Mutating a minibinder against HxsD

The starting design is an 89-residue minibinder that lays its first and fourth helices against a helical stretch of its target, the His-Xaa-Ser system protein HxsD from Dokdonella immobilis. Every structure and every effect on binding described here is computed, and none is measured.

Target sequence: MGTIELRFDAAIFSADVVVRTTYRYSGDFYTSVEHEATTFVVRLAPRSSTVNLALLEERFRTDALDERMREQIREETGEVHAALVTAALREAVPADDAGPTP

Starting binder sequence: SSLDATIAALIDQLIKLVPNLSPETAEKLKKAMLKTIKNAKKNGGKKSKADVDEIRRLLGSPYYALIVLMFINDVLRLFFGADPDDDDN

The two are predicted to dock like this:
Amino acid sequence: MGTIELRFDAAIFSADVVVRTTYRYSGDFYTSVEHEATTFVVRLAPRSSTVNLALLEERFRTDALDERMREQIREETGEVHAALVTAALREAVPADDAGPTP
Amino acid sequence: SSLDATIAALIDQLIKLVPNLSPETAEKLKKAMLKTIKNAKKNGGKKSKADVDEIRRLLGSPYYALIVLMFINDVLRLFFGADPDDDDN
């Protein structure tokens, strides 16, 4: 059983997107990601003969577009996310530790 | 103030990012988000399919639905120590 190779234009897909997408497949596949000039090269080799290979390229490319959408969301919502983190940290600090700080 | 008030205020900030919402739809969305968080807290930190489907219906846009659902996951993780990364999308 051969390794399936998928190529992604680095101008459209960031390294983070390609790596996050590939990680989704690490349970069923031996995976690698290489950066060749203007392209990311993903290699997927099934870990066993029972791994479902149906529509693999289509499934992977759909997942990559989903990860790209999530990347855009993280950028667009960064200010709200920072406010969430700040609020959560204030909730985690015990009042007695926070109160006596002048 | 209370944690509930903090979460509600952050929901208001998030909803401002969604274009072209009528005031009626924005109010329904806020209620759906709060309900989703409340139910997830009772369900081991996992959002219910019914609550997720309602949010998708209210927004219509997969992009803005995902914005809202990712925000809810962040609330569950950061405020309630949950792991909502189980497949709820």

At one end of the site, binder Y63, L66, I67 and M70 surround target I73. In the middle, binder L17 rests on target T77, binder L14 and F71 meet target V80, and binder D74 forms a hydrogen bond with target H81. Farther along, binder L10, V75, L78 and F79 gather around target L84, and binder L3 reaches target E91. Each design below mutates the binder and is compared with the baseline, the best design up to that point, which is initially this one.

The first design changes Q to L at position 13, in helix 1, where the glutamine only grazes target V80 and A83. Predicted affinity is essentially unchanged, so the baseline stays. The leucine grazes the same two residues. A more hydrophobic side chain probably gains little when so little of it is buried.

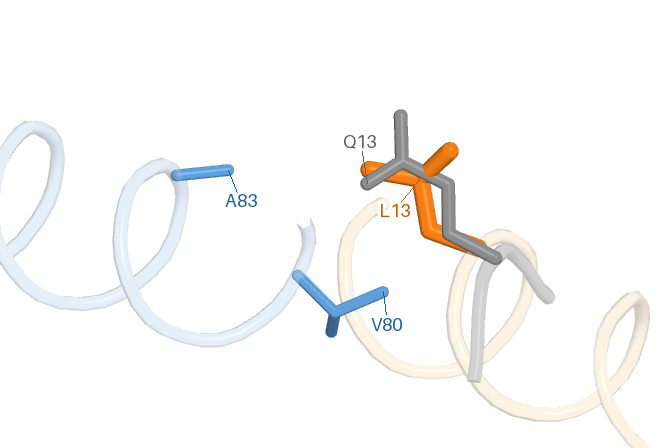
Q to L at binder position 13 beside target V80 and A83, with the old side chain in gray, the new one in orange and target residues in blue. The close-ups each come from a single predicted structure, whose polar contacts are dashed; some don't hold up in repeat predictions, and the text doesn't count them.

Two mutations in helix 4 come next: L to D at position 66 and D to H at position 74. The leucine lies against target M69, R70 and I73, while the aspartate bonds to target H81 and touches L84. This design ranks far lower and is dropped. It has no reliably predicted pose, so its contacts cannot be read. Putting a charge on a hydrophobic patch and replacing a hydrogen-bond partner could each be costly, but their effects cannot be separated.

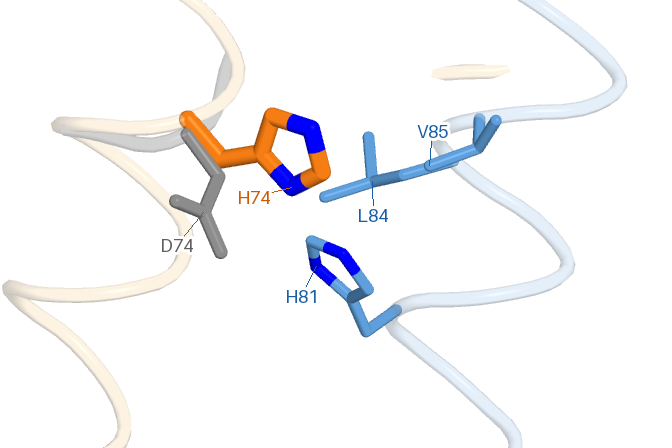
D to H at position 74 near target H81, L84 and V85, with the variant laid onto the earlier design's pose.

Another design changes L to V at position 78, a helix 4 residue touching target L84 and V85. It ranks about level with the baseline, which is retained. The shorter valine reaches only L84, and binder D74 and V75 lose their own contacts with that residue. These particular contacts appear to contribute little.

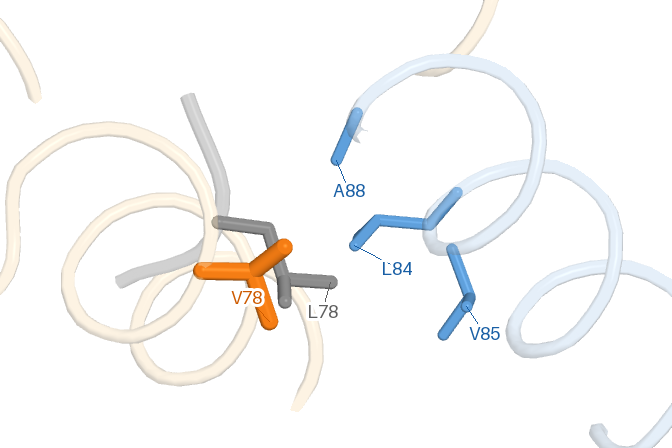
L to V at position 78, with target L84, V85 and A88.

The following design pairs L to N at position 3 with F to Y at position 79. The leucine rests on target E91, and the phenylalanine spans target L84, A87, A88 and E91. The pair has no clear effect on predicted affinity and is not kept. The asparagine hardly reaches E91, while the tyrosine preserves the ring's contacts. Elsewhere, binder D88 gains a salt bridge to target R70, and binder D74 slips off target L84. The shared aromatic ring may explain the tolerance, although opposing effects could also cancel.

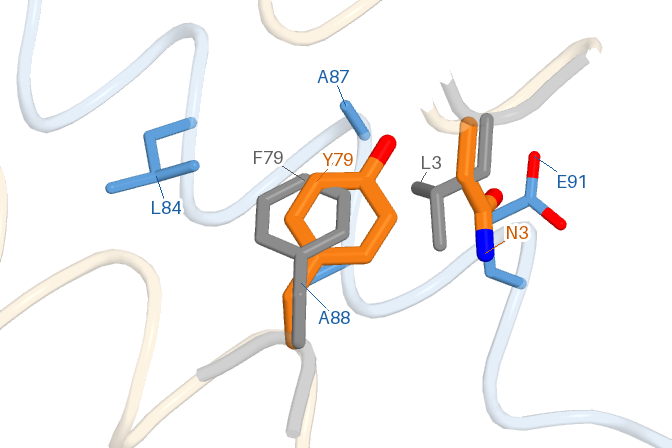
F to Y at position 79 and L to N at position 3, with target L84, A87, A88 and E91.

In helix 4, I to E at position 67 replaces a side chain that sits on target I73 and T77. The mutation is predicted to destabilize the complex and is set aside. The glutamate still touches I73 and forms a hydrogen bond with T77, but its neighbors rearrange: binder Y63 trades its bond to target E76 for one to target D66, and binder L66 leaves target M69 and I73. One new hydrogen bond probably cannot repay the cost of partly burying a charge and disturbing this cluster.

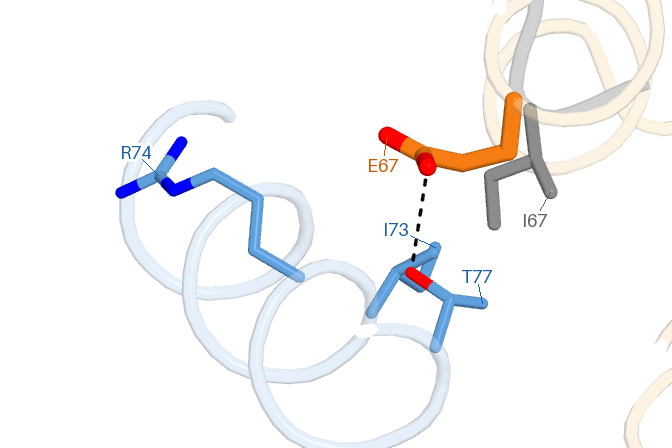
I to E at position 67 with target I73, R74 and T77, the old binder laid onto the new pose.

Next, L to A at position 17 is combined with L to I at position 78. The first leucine contacts target T77, and the second target L84 and V85. Predicted affinity falls, and neither mutation is kept. The alanine makes no lasting contact and the isoleucine touches only L84, while binder L14 loses target V80 and binder F79 loses target E91. Since valine is tolerated at 78, the shortening at 17 is the likelier cause, though it is not tested alone.

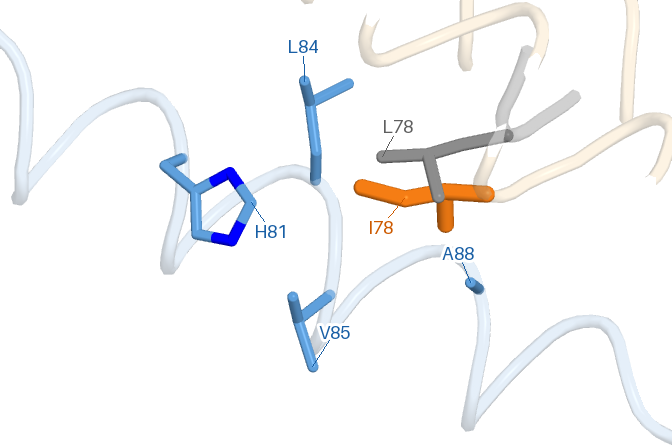
L to I at position 78, with target H81, L84, V85 and A88.

A further pair is L to E at position 3 and A to L at position 32. The leucine touches target E91, whereas the alanine, in helix 2, has no consistent contact with the target. The design ranks higher and becomes the baseline, carrying both mutations forward. Binder E3 still lies against E91, now bringing two negative charges together, and binder L32 stays off the interface. The contacts do not explain the gain. Glutamate near a helix's N-terminus can steady it, and leucine might improve packing within the binder, but neither can be credited individually.

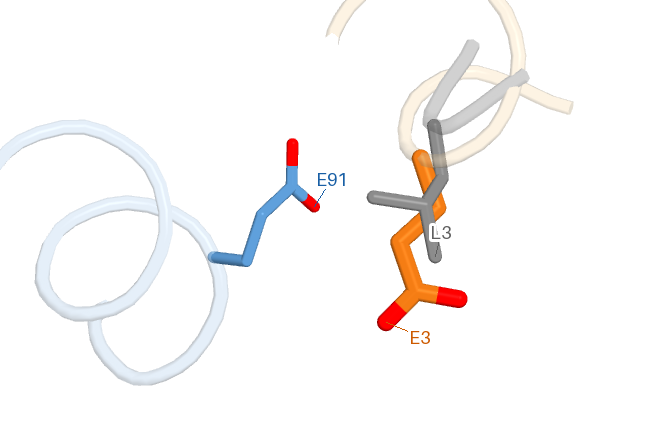
L to E at position 3, beside target E91.

On this baseline, L to R at position 66 alters the side chain lying against target M69, R70 and I73. Predicted affinity is lower, and the leucine stays. The arginine forms a salt bridge with target D66 and still touches M69 and I73, but its positive charge sits close to target R70, with which binder M70 loses contact. Repulsion and poorer packing plausibly outweigh the salt bridge, suggesting that an uncharged side chain suits this spot.

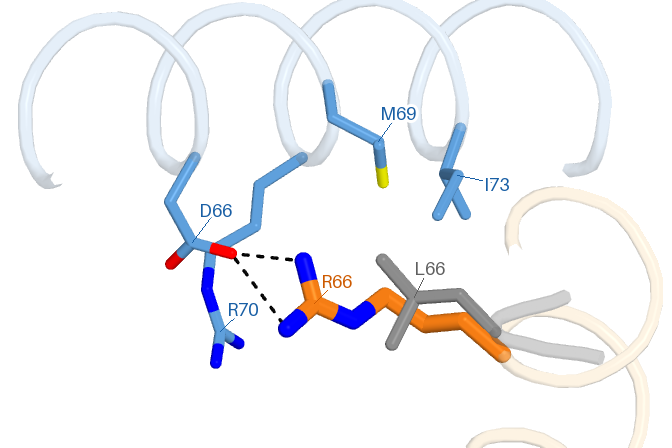
L to R at position 66, among target D66, M69, R70 and I73.

The mutation Q to W at position 13 returns to the glutamine that skims target V80 and A83. The ranking holds roughly steady, so glutamine remains. The tryptophan does settle against target E79 and V80, yet the added contact brings no clear benefit. Together with the leucine result, this suggests a tolerant position at the rim of the interface.

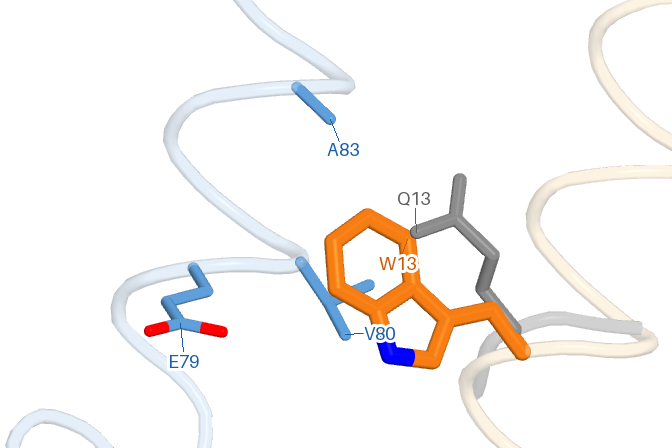
Q to W at position 13, with target E79, V80 and A83.

Then comes L to E at position 78, where the leucine touches target L84 and V85. This is predicted to stabilize the complex, and the design becomes the baseline. The glutamate keeps both contacts, presumably through the nonpolar part of its side chain. Meanwhile, binder E3 moves away from target E91, and binder V75 leaves target L84. No new salt bridge accounts for the gain. The position may be exposed enough to keep a carboxylate in water, and easing the repulsion at E91 may help.

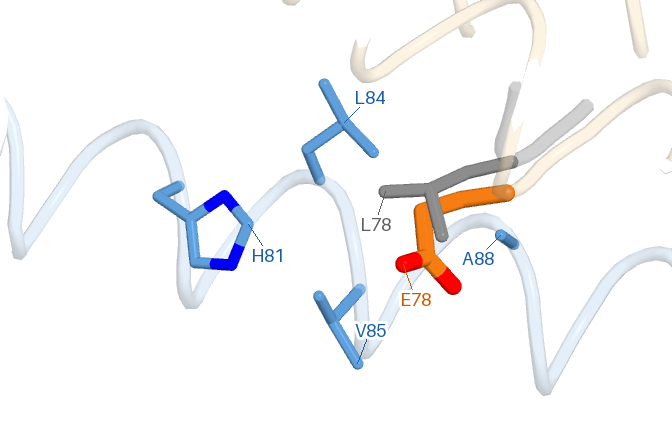
L to E at position 78, with target H81, L84, V85 and A88.

The next design makes M to Y at position 70 together with E to L at position 78. The methionine lies on target R70 and I73, and the glutamate on target L84 and V85. Predicted affinity falls sharply, leaving the baseline in place. Both new residues touch the same partners as the old ones, and binder V75 regains target L84. However, target R70 loses its contact with binder L66 and its hydrogen bond to the backbone of binder D87. Undoing the favorable glutamate probably explains part of the drop, and the bulky tyrosine may add to it by crowding R70.

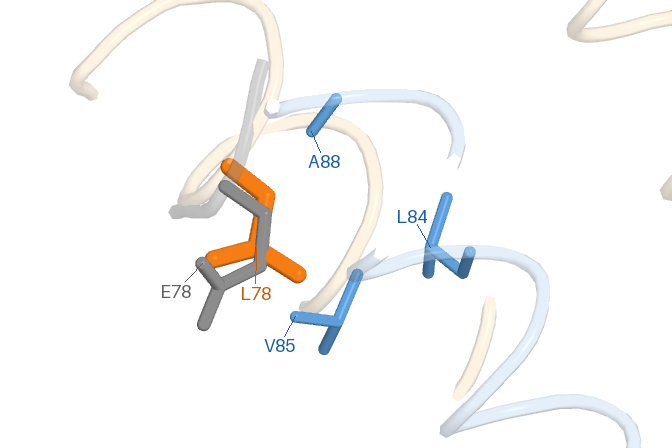
E to L at position 78, with target L84, V85 and A88.

In helix 2, K to A at position 42 removes a lysine with no persistent target contact. The design ranks lower, and the lysine is retained. The alanine makes no contact either, so the interface offers no explanation. An effect on the binder's own fold or overall charge is possible.

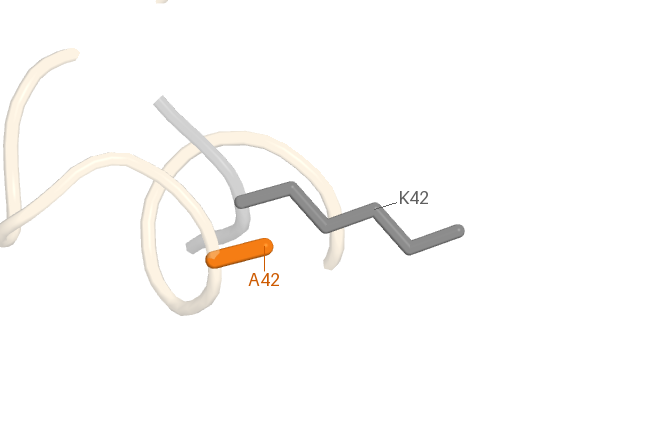
K to A at position 42, with no target residue close enough to be drawn.

Another double mutation joins D to A at position 74 with E to R at position 78. The aspartate bonds to target H81 and touches L84, and the glutamate rests on target L84 and V85. The design ranks far below the baseline and is discarded. No dependable pose emerges. Alanine cannot make the side-chain bond to H81, and arginine reverses the charge one helical turn away; either or both could be responsible.

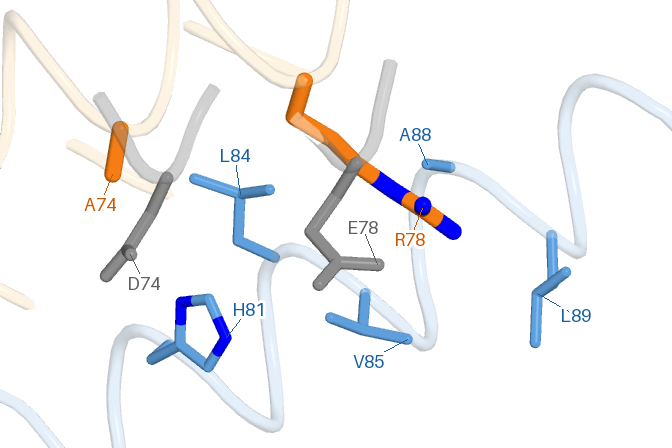
D to A at position 74 and E to R at position 78, with target H81, L84, V85, A88 and L89.

With L to F at position 17, the mutated residue is the helix 1 leucine resting on target T77. Predicted affinity is lower, so the leucine stays. The ring spreads across target E76, T77, E79 and V80, and the backbone bond to target R70 shifts from binder D87 to D86. Touching more residues need not mean a better fit: the ring may be too bulky here, or poorly matched to the two glutamates.

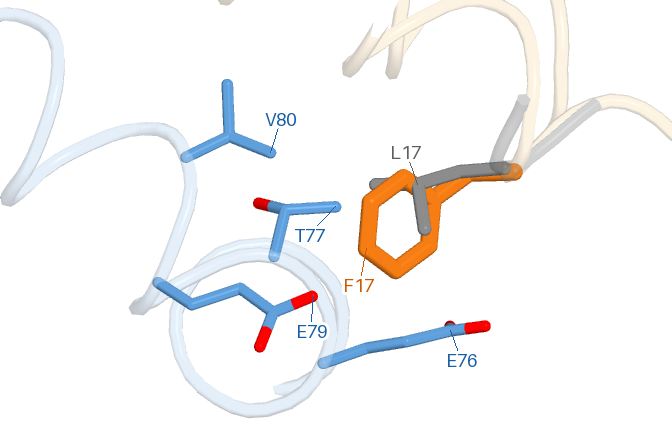
L to F at position 17, with target E76, T77, E79 and V80.

The mutation E to K at position 78 reverses the charge of the side chain on target L84 and V85. It is predicted to destabilize the complex and is not adopted. The lysine touches only L84, binder E3 again approaches the like charge of target E91, and binder D87 loses its backbone bond to target R70. Valine gives up V85 without a clear penalty, so the charge or these wider shifts are the likelier cause.

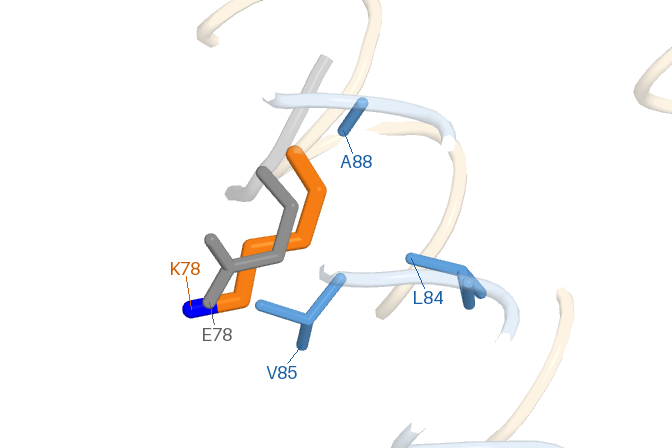
E to K at position 78, with target L84, V85 and A88.

In helix 4, Y to F at position 63 removes a single hydroxyl group. In the baseline, this tyrosine lies against target M69, Q72 and I73 and forms hydrogen bonds with Q72 and E76. Predicted affinity falls, and tyrosine is kept. The phenylalanine preserves the packing but makes neither bond, and the link from binder D87 to target R70 also disappears. With the ring's partners unchanged, the hydroxyl's bonds are the likely source of the difference.

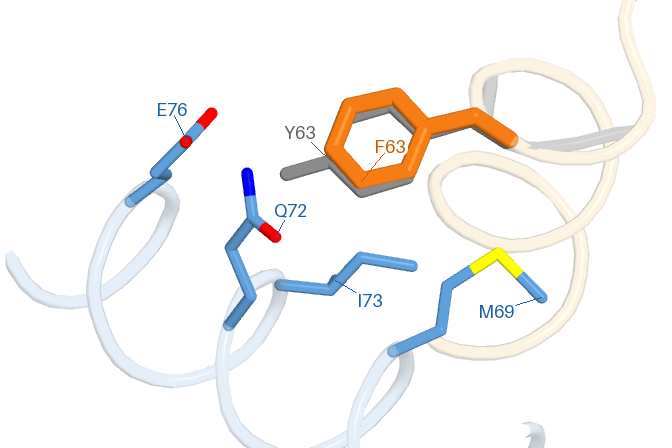
Y to F at position 63, with target M69, Q72, I73 and E76.

The design with M to E at position 70 replaces the methionine lying across target R70 and I73. It ranks much lower, and the baseline stands. Despite their opposite charges, the glutamate only brushes R70, and it no longer touches I73. Binder Y63 also stops packing against target Q72, and binder D87 loses its bond to R70. The methionine probably serves to cover I73 and the nonpolar stem of the arginine, a job for which a carboxylate is poorly suited.

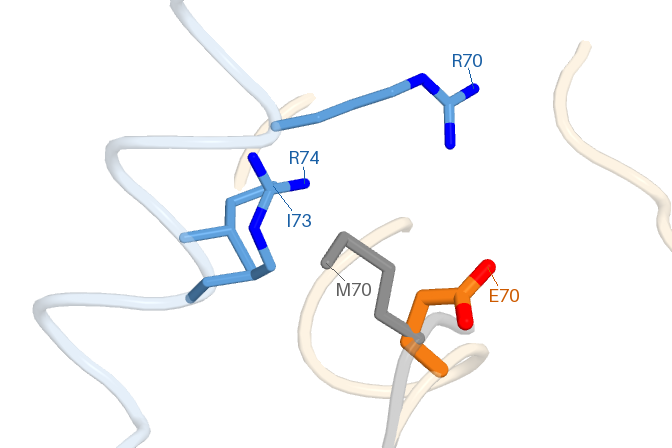
M to E at position 70, with target R70, I73 and R74.

The mutation I to M at position 67 revisits the isoleucine on target I73 and T77. Predicted affinity rises, and this design becomes the baseline. The methionine keeps both contacts and also reaches target E76. Its longer, flexible side chain probably fills the space better, without the charge that glutamate brings to this position.

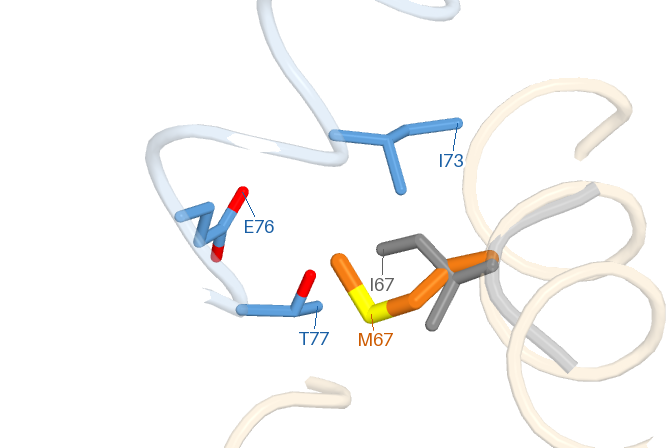
I to M at position 67, with target I73, E76 and T77.

That design is the best overall. It ranks far higher than the starting design, and its interface is predicted with confidence. It carries L to E at position 3, A to L at position 32, I to M at position 67 and L to E at position 78. In its model, binder S2 and T6 form hydrogen bonds with target E91, although binder E3 is again near that like charge, and the backbone of binder D86 bonds to target R70.

Final binder sequence: SSEDATIAALIDQLIKLVPNLSPETAEKLKKLMLKTIKNAKKNGGKKSKADVDEIRRLLGSPYYALMVLMFINDVLREFFGADPDDDDN

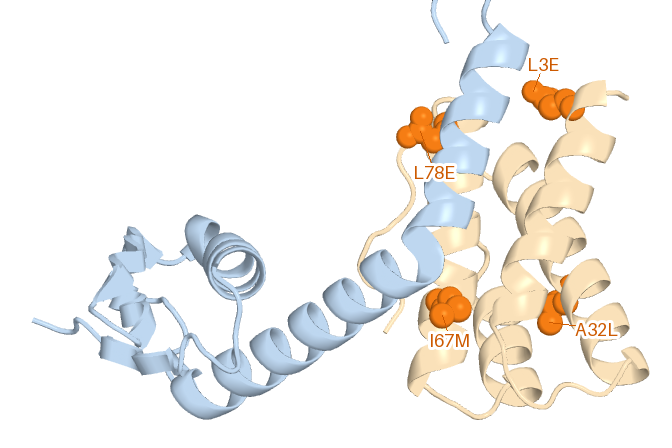
The whole final complex, with the target in pale blue, the binder in pale orange and the side chains that differ from the start as orange spheres.

For this target, the predictions favor a mostly hydrophobic helical face with a few well-placed polar groups. Around target I73, they favor leucine at binder position 66, methionines at 67 and 70, and a tyrosine at 63 whose hydroxyl reaches target E76. Leucine is preferred at binder position 17, over target T77. Binder L10, L14, F71 and F79 cover the stretch from target V80 to A88, though none is mutated alone. Aspartate at binder position 74, bonded to target H81, looks worth keeping, with the caution that both designs lacking it carry a second mutation. Glutamate is favored at binder position 78, while position 13 is permissive.

The predictions argue against the charged residues tried at binder positions 66, 67 and 70, even where they gain a salt bridge or hydrogen bond, and against a positive charge at 78 or a bulky phenylalanine at 17. They also favor keeping binder K42, a reminder that residues away from the interface can affect how a design ranks.